# Tuning a minibinder against an Anaerolineae ATP-binding protein

The target was an ATP-binding protein from Anaerolineae, possibly a single domain of it.

Target sequence: MDKLPITLLTGPAACGKNTIAHIYATRYSPRCAVIDTDVLRWMLRNPHLAPWPNDSTDALAQGQHRLGIKHACMLAKSFLAEHCEVIICDVVGDRHAQRYRDLLLDNDLRIVLLLPTWEETLARLQARPSSVTNAEARLLYDQQSHLTNYDVKMDNTHQPAESIAARLHDLIHQA

Starting binder sequence: MTEAERQAANKRLFALGRRYAATDDPAEKQAIVDEARPIEIEYFGDPPSDEKLERFMEKLGRQ

Every structure and every effect on binding described here came from computation, not experiment.

## The target's Ala135 helix and Trp52 loop

The predicted affinity of the first variant, N10I with F44I, came out far behind that of the starting binder, the initial working design. On the binder, Asn10 in helix 1 had only grazed the target's Leu139, while Phe44 in helix 2 had rested against the target's Asn134 and Ala135. The variant had no reliable bound structure. Losing the flat ring may have mattered, but the two mutations could not be separated.

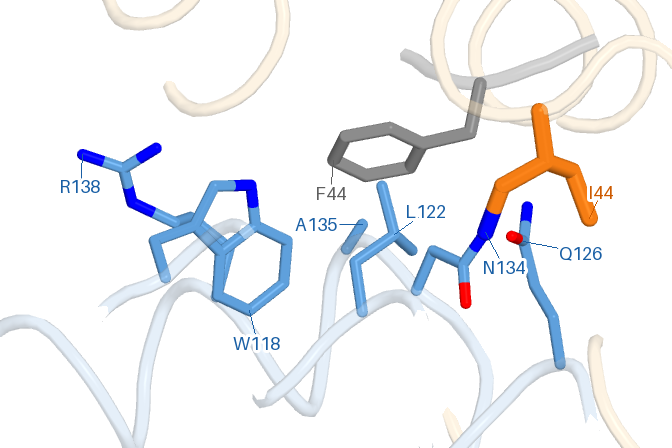
F44I beside the target's Asn134, Ala135 and Arg138, with the old side chain gray, the new one orange and target residues blue. The close-ups each come from a single predicted structure, whose polar contacts are dashed; the text counts only contacts that most of the models share.

With F56L, the binder was predicted to bind much less readily. Its Phe56, in helix 3, had nestled among the target's Trp52, Thr133, Ala135, Glu136 and Leu139. Leucine is also hydrophobic but smaller, and probably could not cover that surface; the model found no convincing placement.

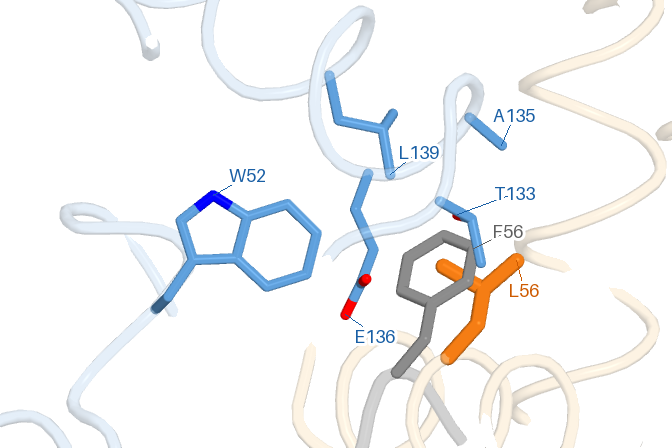
F56L among the target's Trp52, Thr133, Ala135, Glu136 and Leu139.

Relative to the working design, K59Y made the modelled interaction far weaker. The binder's Lys59, also in helix 3, had lain along the target's Ala50 and Trp52 and formed a salt bridge with its Glu136. Tyrosine lacks the positive charge, a plausible reason why no clear binding mode emerged.

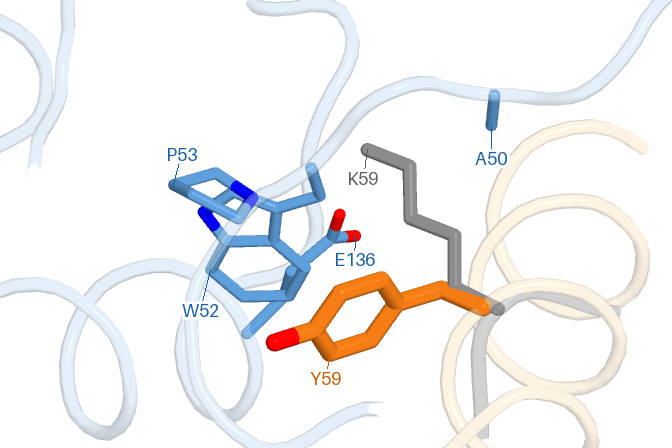
K59Y near the target's Ala50, Trp52 and Glu136.

Together, R6L and F56L sharply lowered predicted affinity. Arg6, in binder helix 1, had formed a salt bridge with the target's Asp142 while lying against the like-charged Arg138. The complex became uncertain, but F56L had done that alone, so little could be learned about R6L.

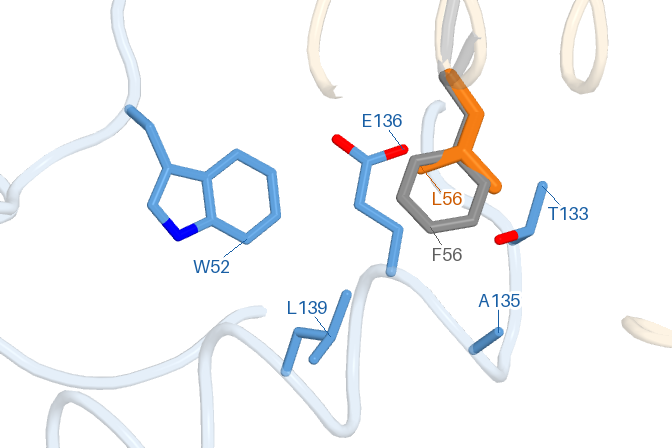
F56L near the target's Trp52 and Leu139, with the variant overlaid on the earlier design's pose.

The computed effect of R6Q with Y43F was to weaken binding. Glutamine would remove the binder's repulsion with target Arg138, but also its salt bridge to Asp142. Tyr43, in binder helix 2, had made no lasting target contact. Without a dependable structure, neither mutation could be singled out.

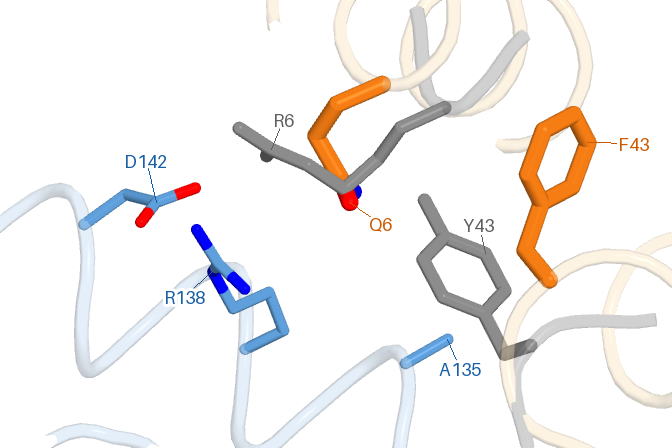
R6Q and Y43F with the target's Ala135, Arg138 and Asp142.

In predicted affinity, the R6K and F56H variant trailed the working design, and its placement was unresolved. Lysine preserved the charge at binder position 6, whereas histidine put a smaller, more polar ring at 56. That may have suited the target's Ala135 and Leu139 poorly, though neither change was tested alone.

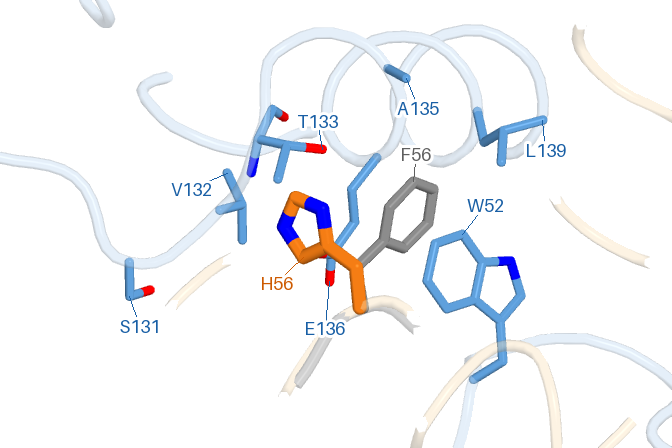
F56H near the target's Trp52, Ala135 and Leu139, superimposed on the earlier design's pose.

Carrying K59F, the binder was expected to engage the target far less readily, again without a trustworthy pose. Both aromatic replacements had now fared alike, suggesting that a ring near the target's Trp52 was no substitute for a flexible, positive side chain reaching its Glu136.

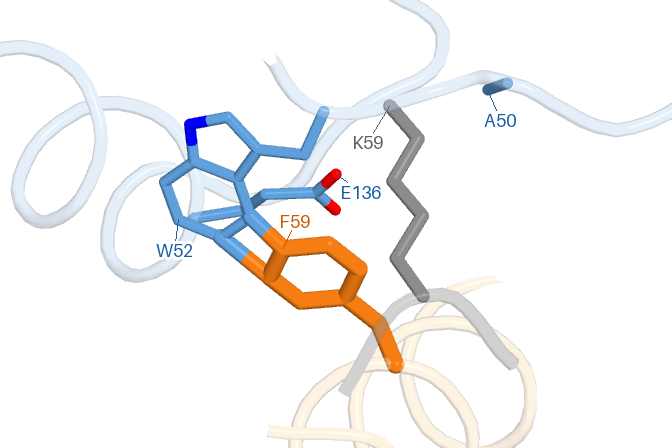
K59F beside the target's Ala50, Trp52 and Glu136.

## The target's Ser130–Thr133 loop and the adjoining helix

E40D made the predicted interaction weaker. Glu40, in binder helix 2, had sat against the target's Thr133 and Ala135, hydrogen bonding to Thr133 and to the backbone of Asn134 and Ala135. The start of a helix exposes backbone NH groups that suit a carboxylate. Aspartate kept the charge but was probably too short, and gave no settled pose.

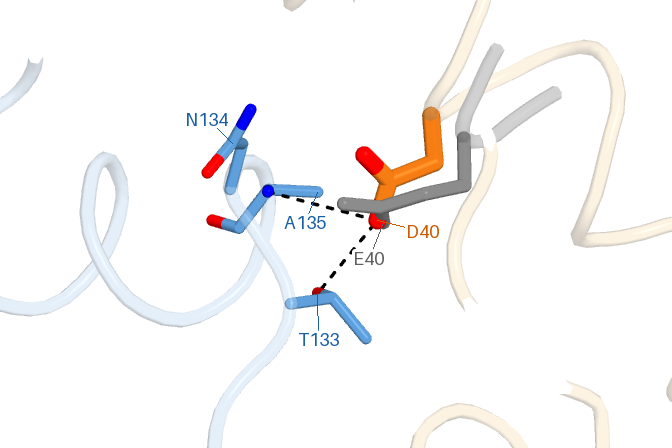
E40D at the target's Thr133, Asn134 and Ala135.

Against the same baseline, K52E with F56Y greatly lowered computed affinity, leaving the binding mode undefined. Lys52, in binder helix 3, had hydrogen bonded to the backbone of target Ser130 and leaned on Ser131. Glutamate cannot donate that bond, and tyrosine's hydroxyl may have crowded the site around binder position 56. Either could have been responsible.

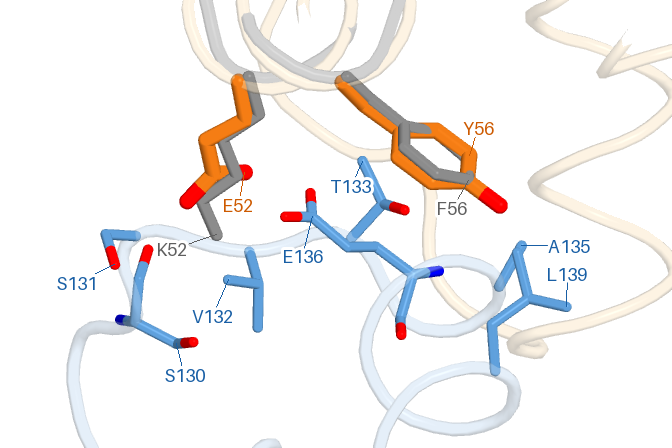
F56Y and K52E near the target's Ser130, Ser131 and Leu139, laid onto the earlier design's pose.

What E40L did to modelled binding was weaken it severely. No credible complex was obtained. A leucine side chain cannot hydrogen bond, so it would presumably leave the target's Thr133 and neighboring backbone without their partner.

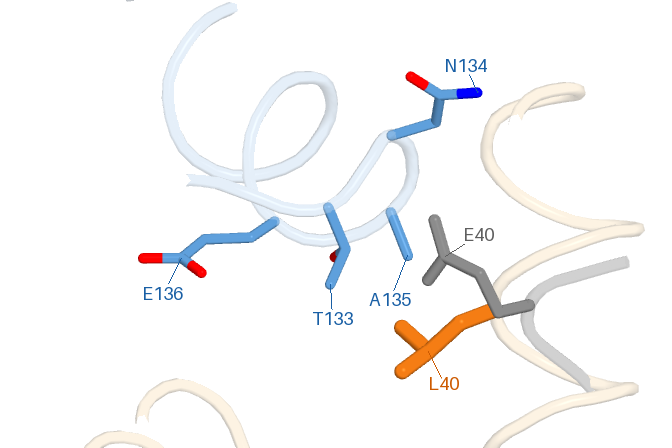
E40L by the target's Thr133, Asn134 and Ala135, overlaid on the earlier design's pose.

The expected affinity of the R6Y and E40Y variant fell far behind, with no reliable structure. Both binder positions had exchanged a charge for a bulky ring. Losing Glu40 could have sufficed, given the preceding substitutions, but the contribution of R6Y remained unknown.

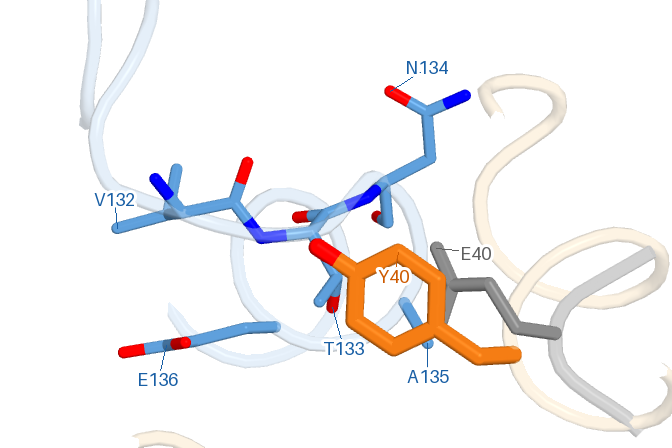
E40Y near the target's Thr133, Asn134 and Ala135, superimposed on the earlier design's pose.

With K52L and L53Y, the binder was predicted to bind much less readily and could not be placed with confidence. Leucine at 52 could not hydrogen bond to the target's Ser130. The binder's Leu53 had only brushed target Thr133, and a larger tyrosine may have fitted poorly there; the effects were not separable.

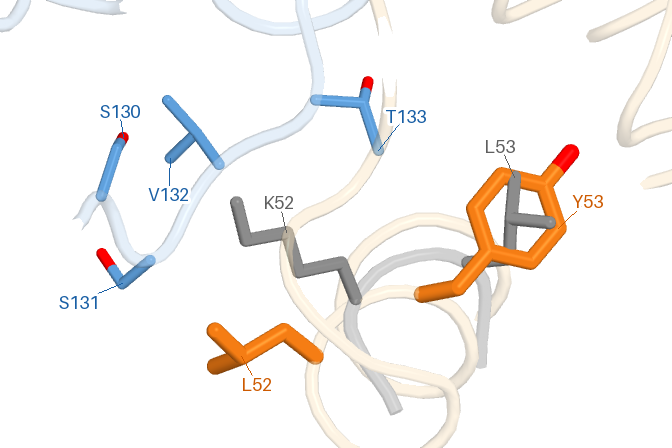
K52L and L53Y along the target's Ser130–Thr133 loop, laid onto the earlier design's pose.

## The rim and core around the target's Leu139 and Thr133

N10L with P38A made the predicted interaction stronger, and this variant became the working design. Where the binder's Asn10 had grazed target Leu139, Leu10 now pressed against it, a sensible hydrophobic match. Binder position 38 made no steady contact before or after, although alanine generally suits a helix better than proline. Neither mutation was isolated.

Elsewhere, the binder's Glu3 gained a salt bridge to target Arg138 while approaching the like-charged Asp142, and its Phe44 also reached Arg138. Binder Glu40 lost its hydrogen bond to the target's Asn134 backbone.

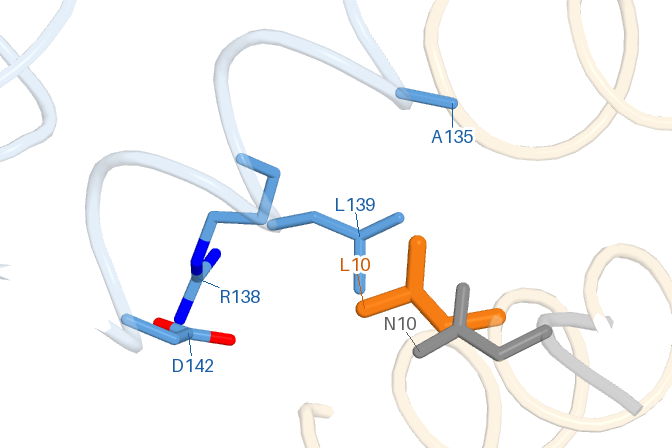
N10L beside the target's Ala135, Arg138, Leu139 and Asp142.

With this new baseline, K52F steeply lowered predicted affinity and left the pose uncertain. As the only lone mutation at binder position 52, it gave the clearest evidence that lysine mattered. Like glutamate and leucine, phenylalanine could not donate a hydrogen bond to the target's Ser130 backbone, a likely shared weakness.

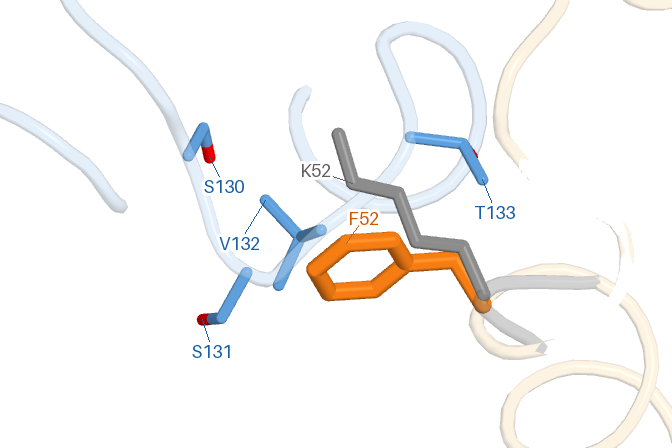
K52F at the target's Ser130–Thr133 loop, overlaid on the earlier design's pose.

The modelled effect of R6L with F44Y was to strengthen binding, and both were carried forward. By then the binder's Arg6 only skimmed target Arg138, as did Leu6. Binder Tyr44 kept phenylalanine's contacts with the target's Asn134, Ala135 and Arg138, including a backbone hydrogen bond to Asn134. The unchanged contacts did not explain the gain, though removing a positive charge near Arg138 may have helped.

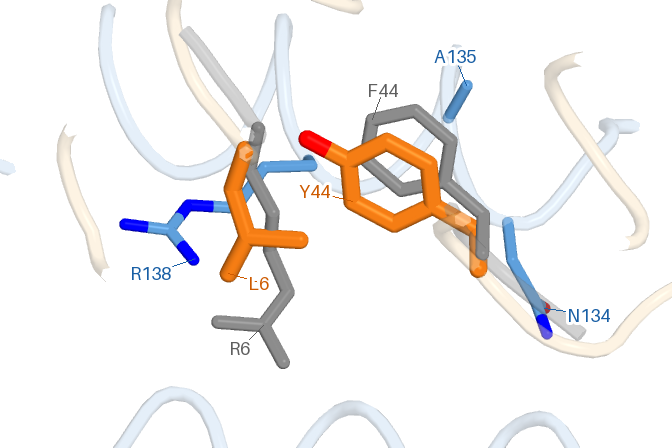
F44Y and R6L with the target's Asn134, Ala135 and Arg138.

Set against the updated working design, the L13Y and E40N variant came out far behind in computed affinity. In binder helix 1, Tyr13 made firmer contact with target Ala135 than leucine had, but Leu10 lost its own contact there. Binder Asn40 merely brushed the target's Thr133, Asn134 and Ala135, without glutamate's hydrogen bonds. This fitted a need for both length and charge at 40, though L13Y may have contributed.

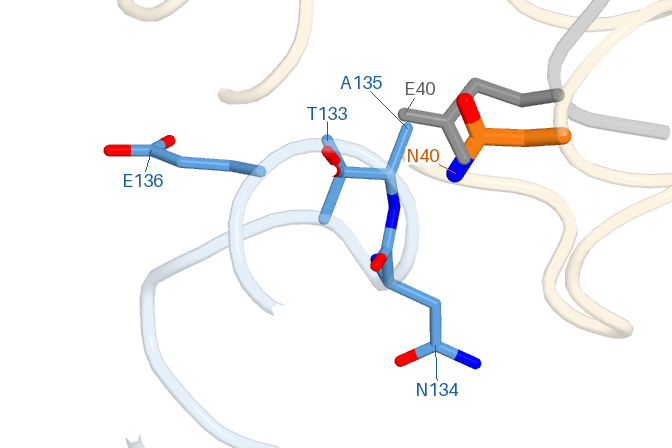
E40N near the target's Thr133, Asn134, Ala135 and Glu136.

Given P47N, the binder was predicted to bind more readily, and the mutation was kept. Neither proline nor asparagine at this binder loop position touched the target consistently, so direct contacts offered no explanation. A more flexible backbone may have let neighboring residues settle.

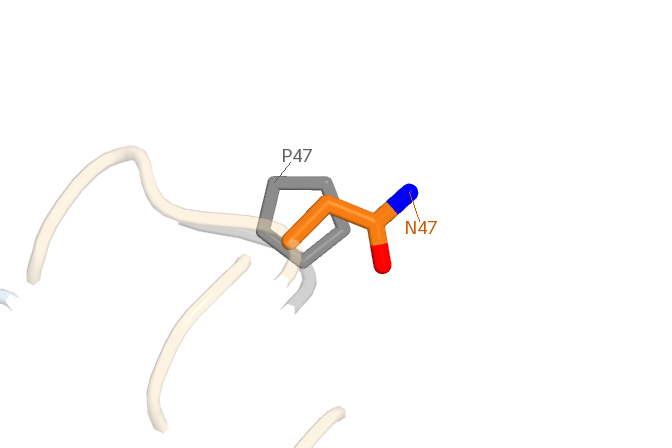
P47N, with no target residue close enough to be drawn.

## The whole interface

The best design combined R6L, N10L, P38A, F44Y and P47N. Its interface was modelled with confidence, and its predicted binding was far better than the starting binder's.

Final binder sequence: MTEAELQAALKRLFALGRRYAATDDPAEKQAIVDEARAIEIEYYGDNPSDEKLERFMEKLGRQ

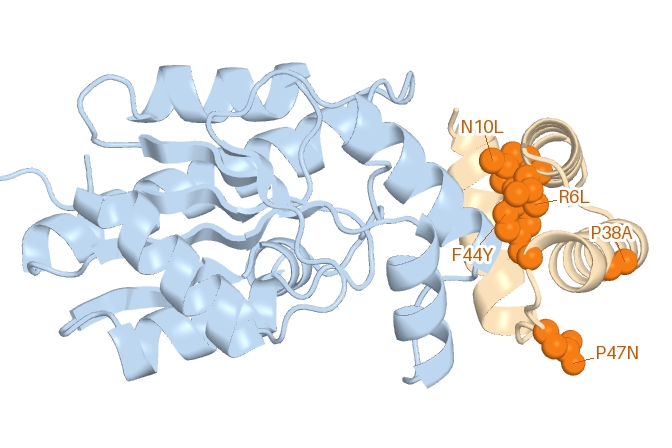
The final complex, with the target pale blue, the binder pale orange and side chains differing from the start as orange spheres.

## What the target wants from a binder

The predictions favored hydrophobic cover over the target's Ala135 and Leu139, supplied by binder Phe56 and Leu10, with Phe14 also against Leu139. An aromatic ring at binder position 44 lay across the target's Asn134, Ala135 and Arg138.

Around this patch, they favored polar side chains with the right reach: binder Glu40 for the target's Thr133 and Ala135 backbone, Lys52 for its Ser130 backbone, and Lys59 for its Glu136. At the edges, binder Glu3 paired with target Arg138, Gln7 with Asp142, Asp46 with Asn134, Arg55 with Ser131, Arg62 with Asp58, and Gln63 with Trp52 and Thr57, although none of these was mutated.

The predictions argued against shortening or neutralizing the binder's Glu40, putting aromatic rings in place of Lys52 or Lys59, or shrinking Phe56. The gains came from variants that preserved those anchors and changed their surroundings, including prolines that made no steady contact with the target.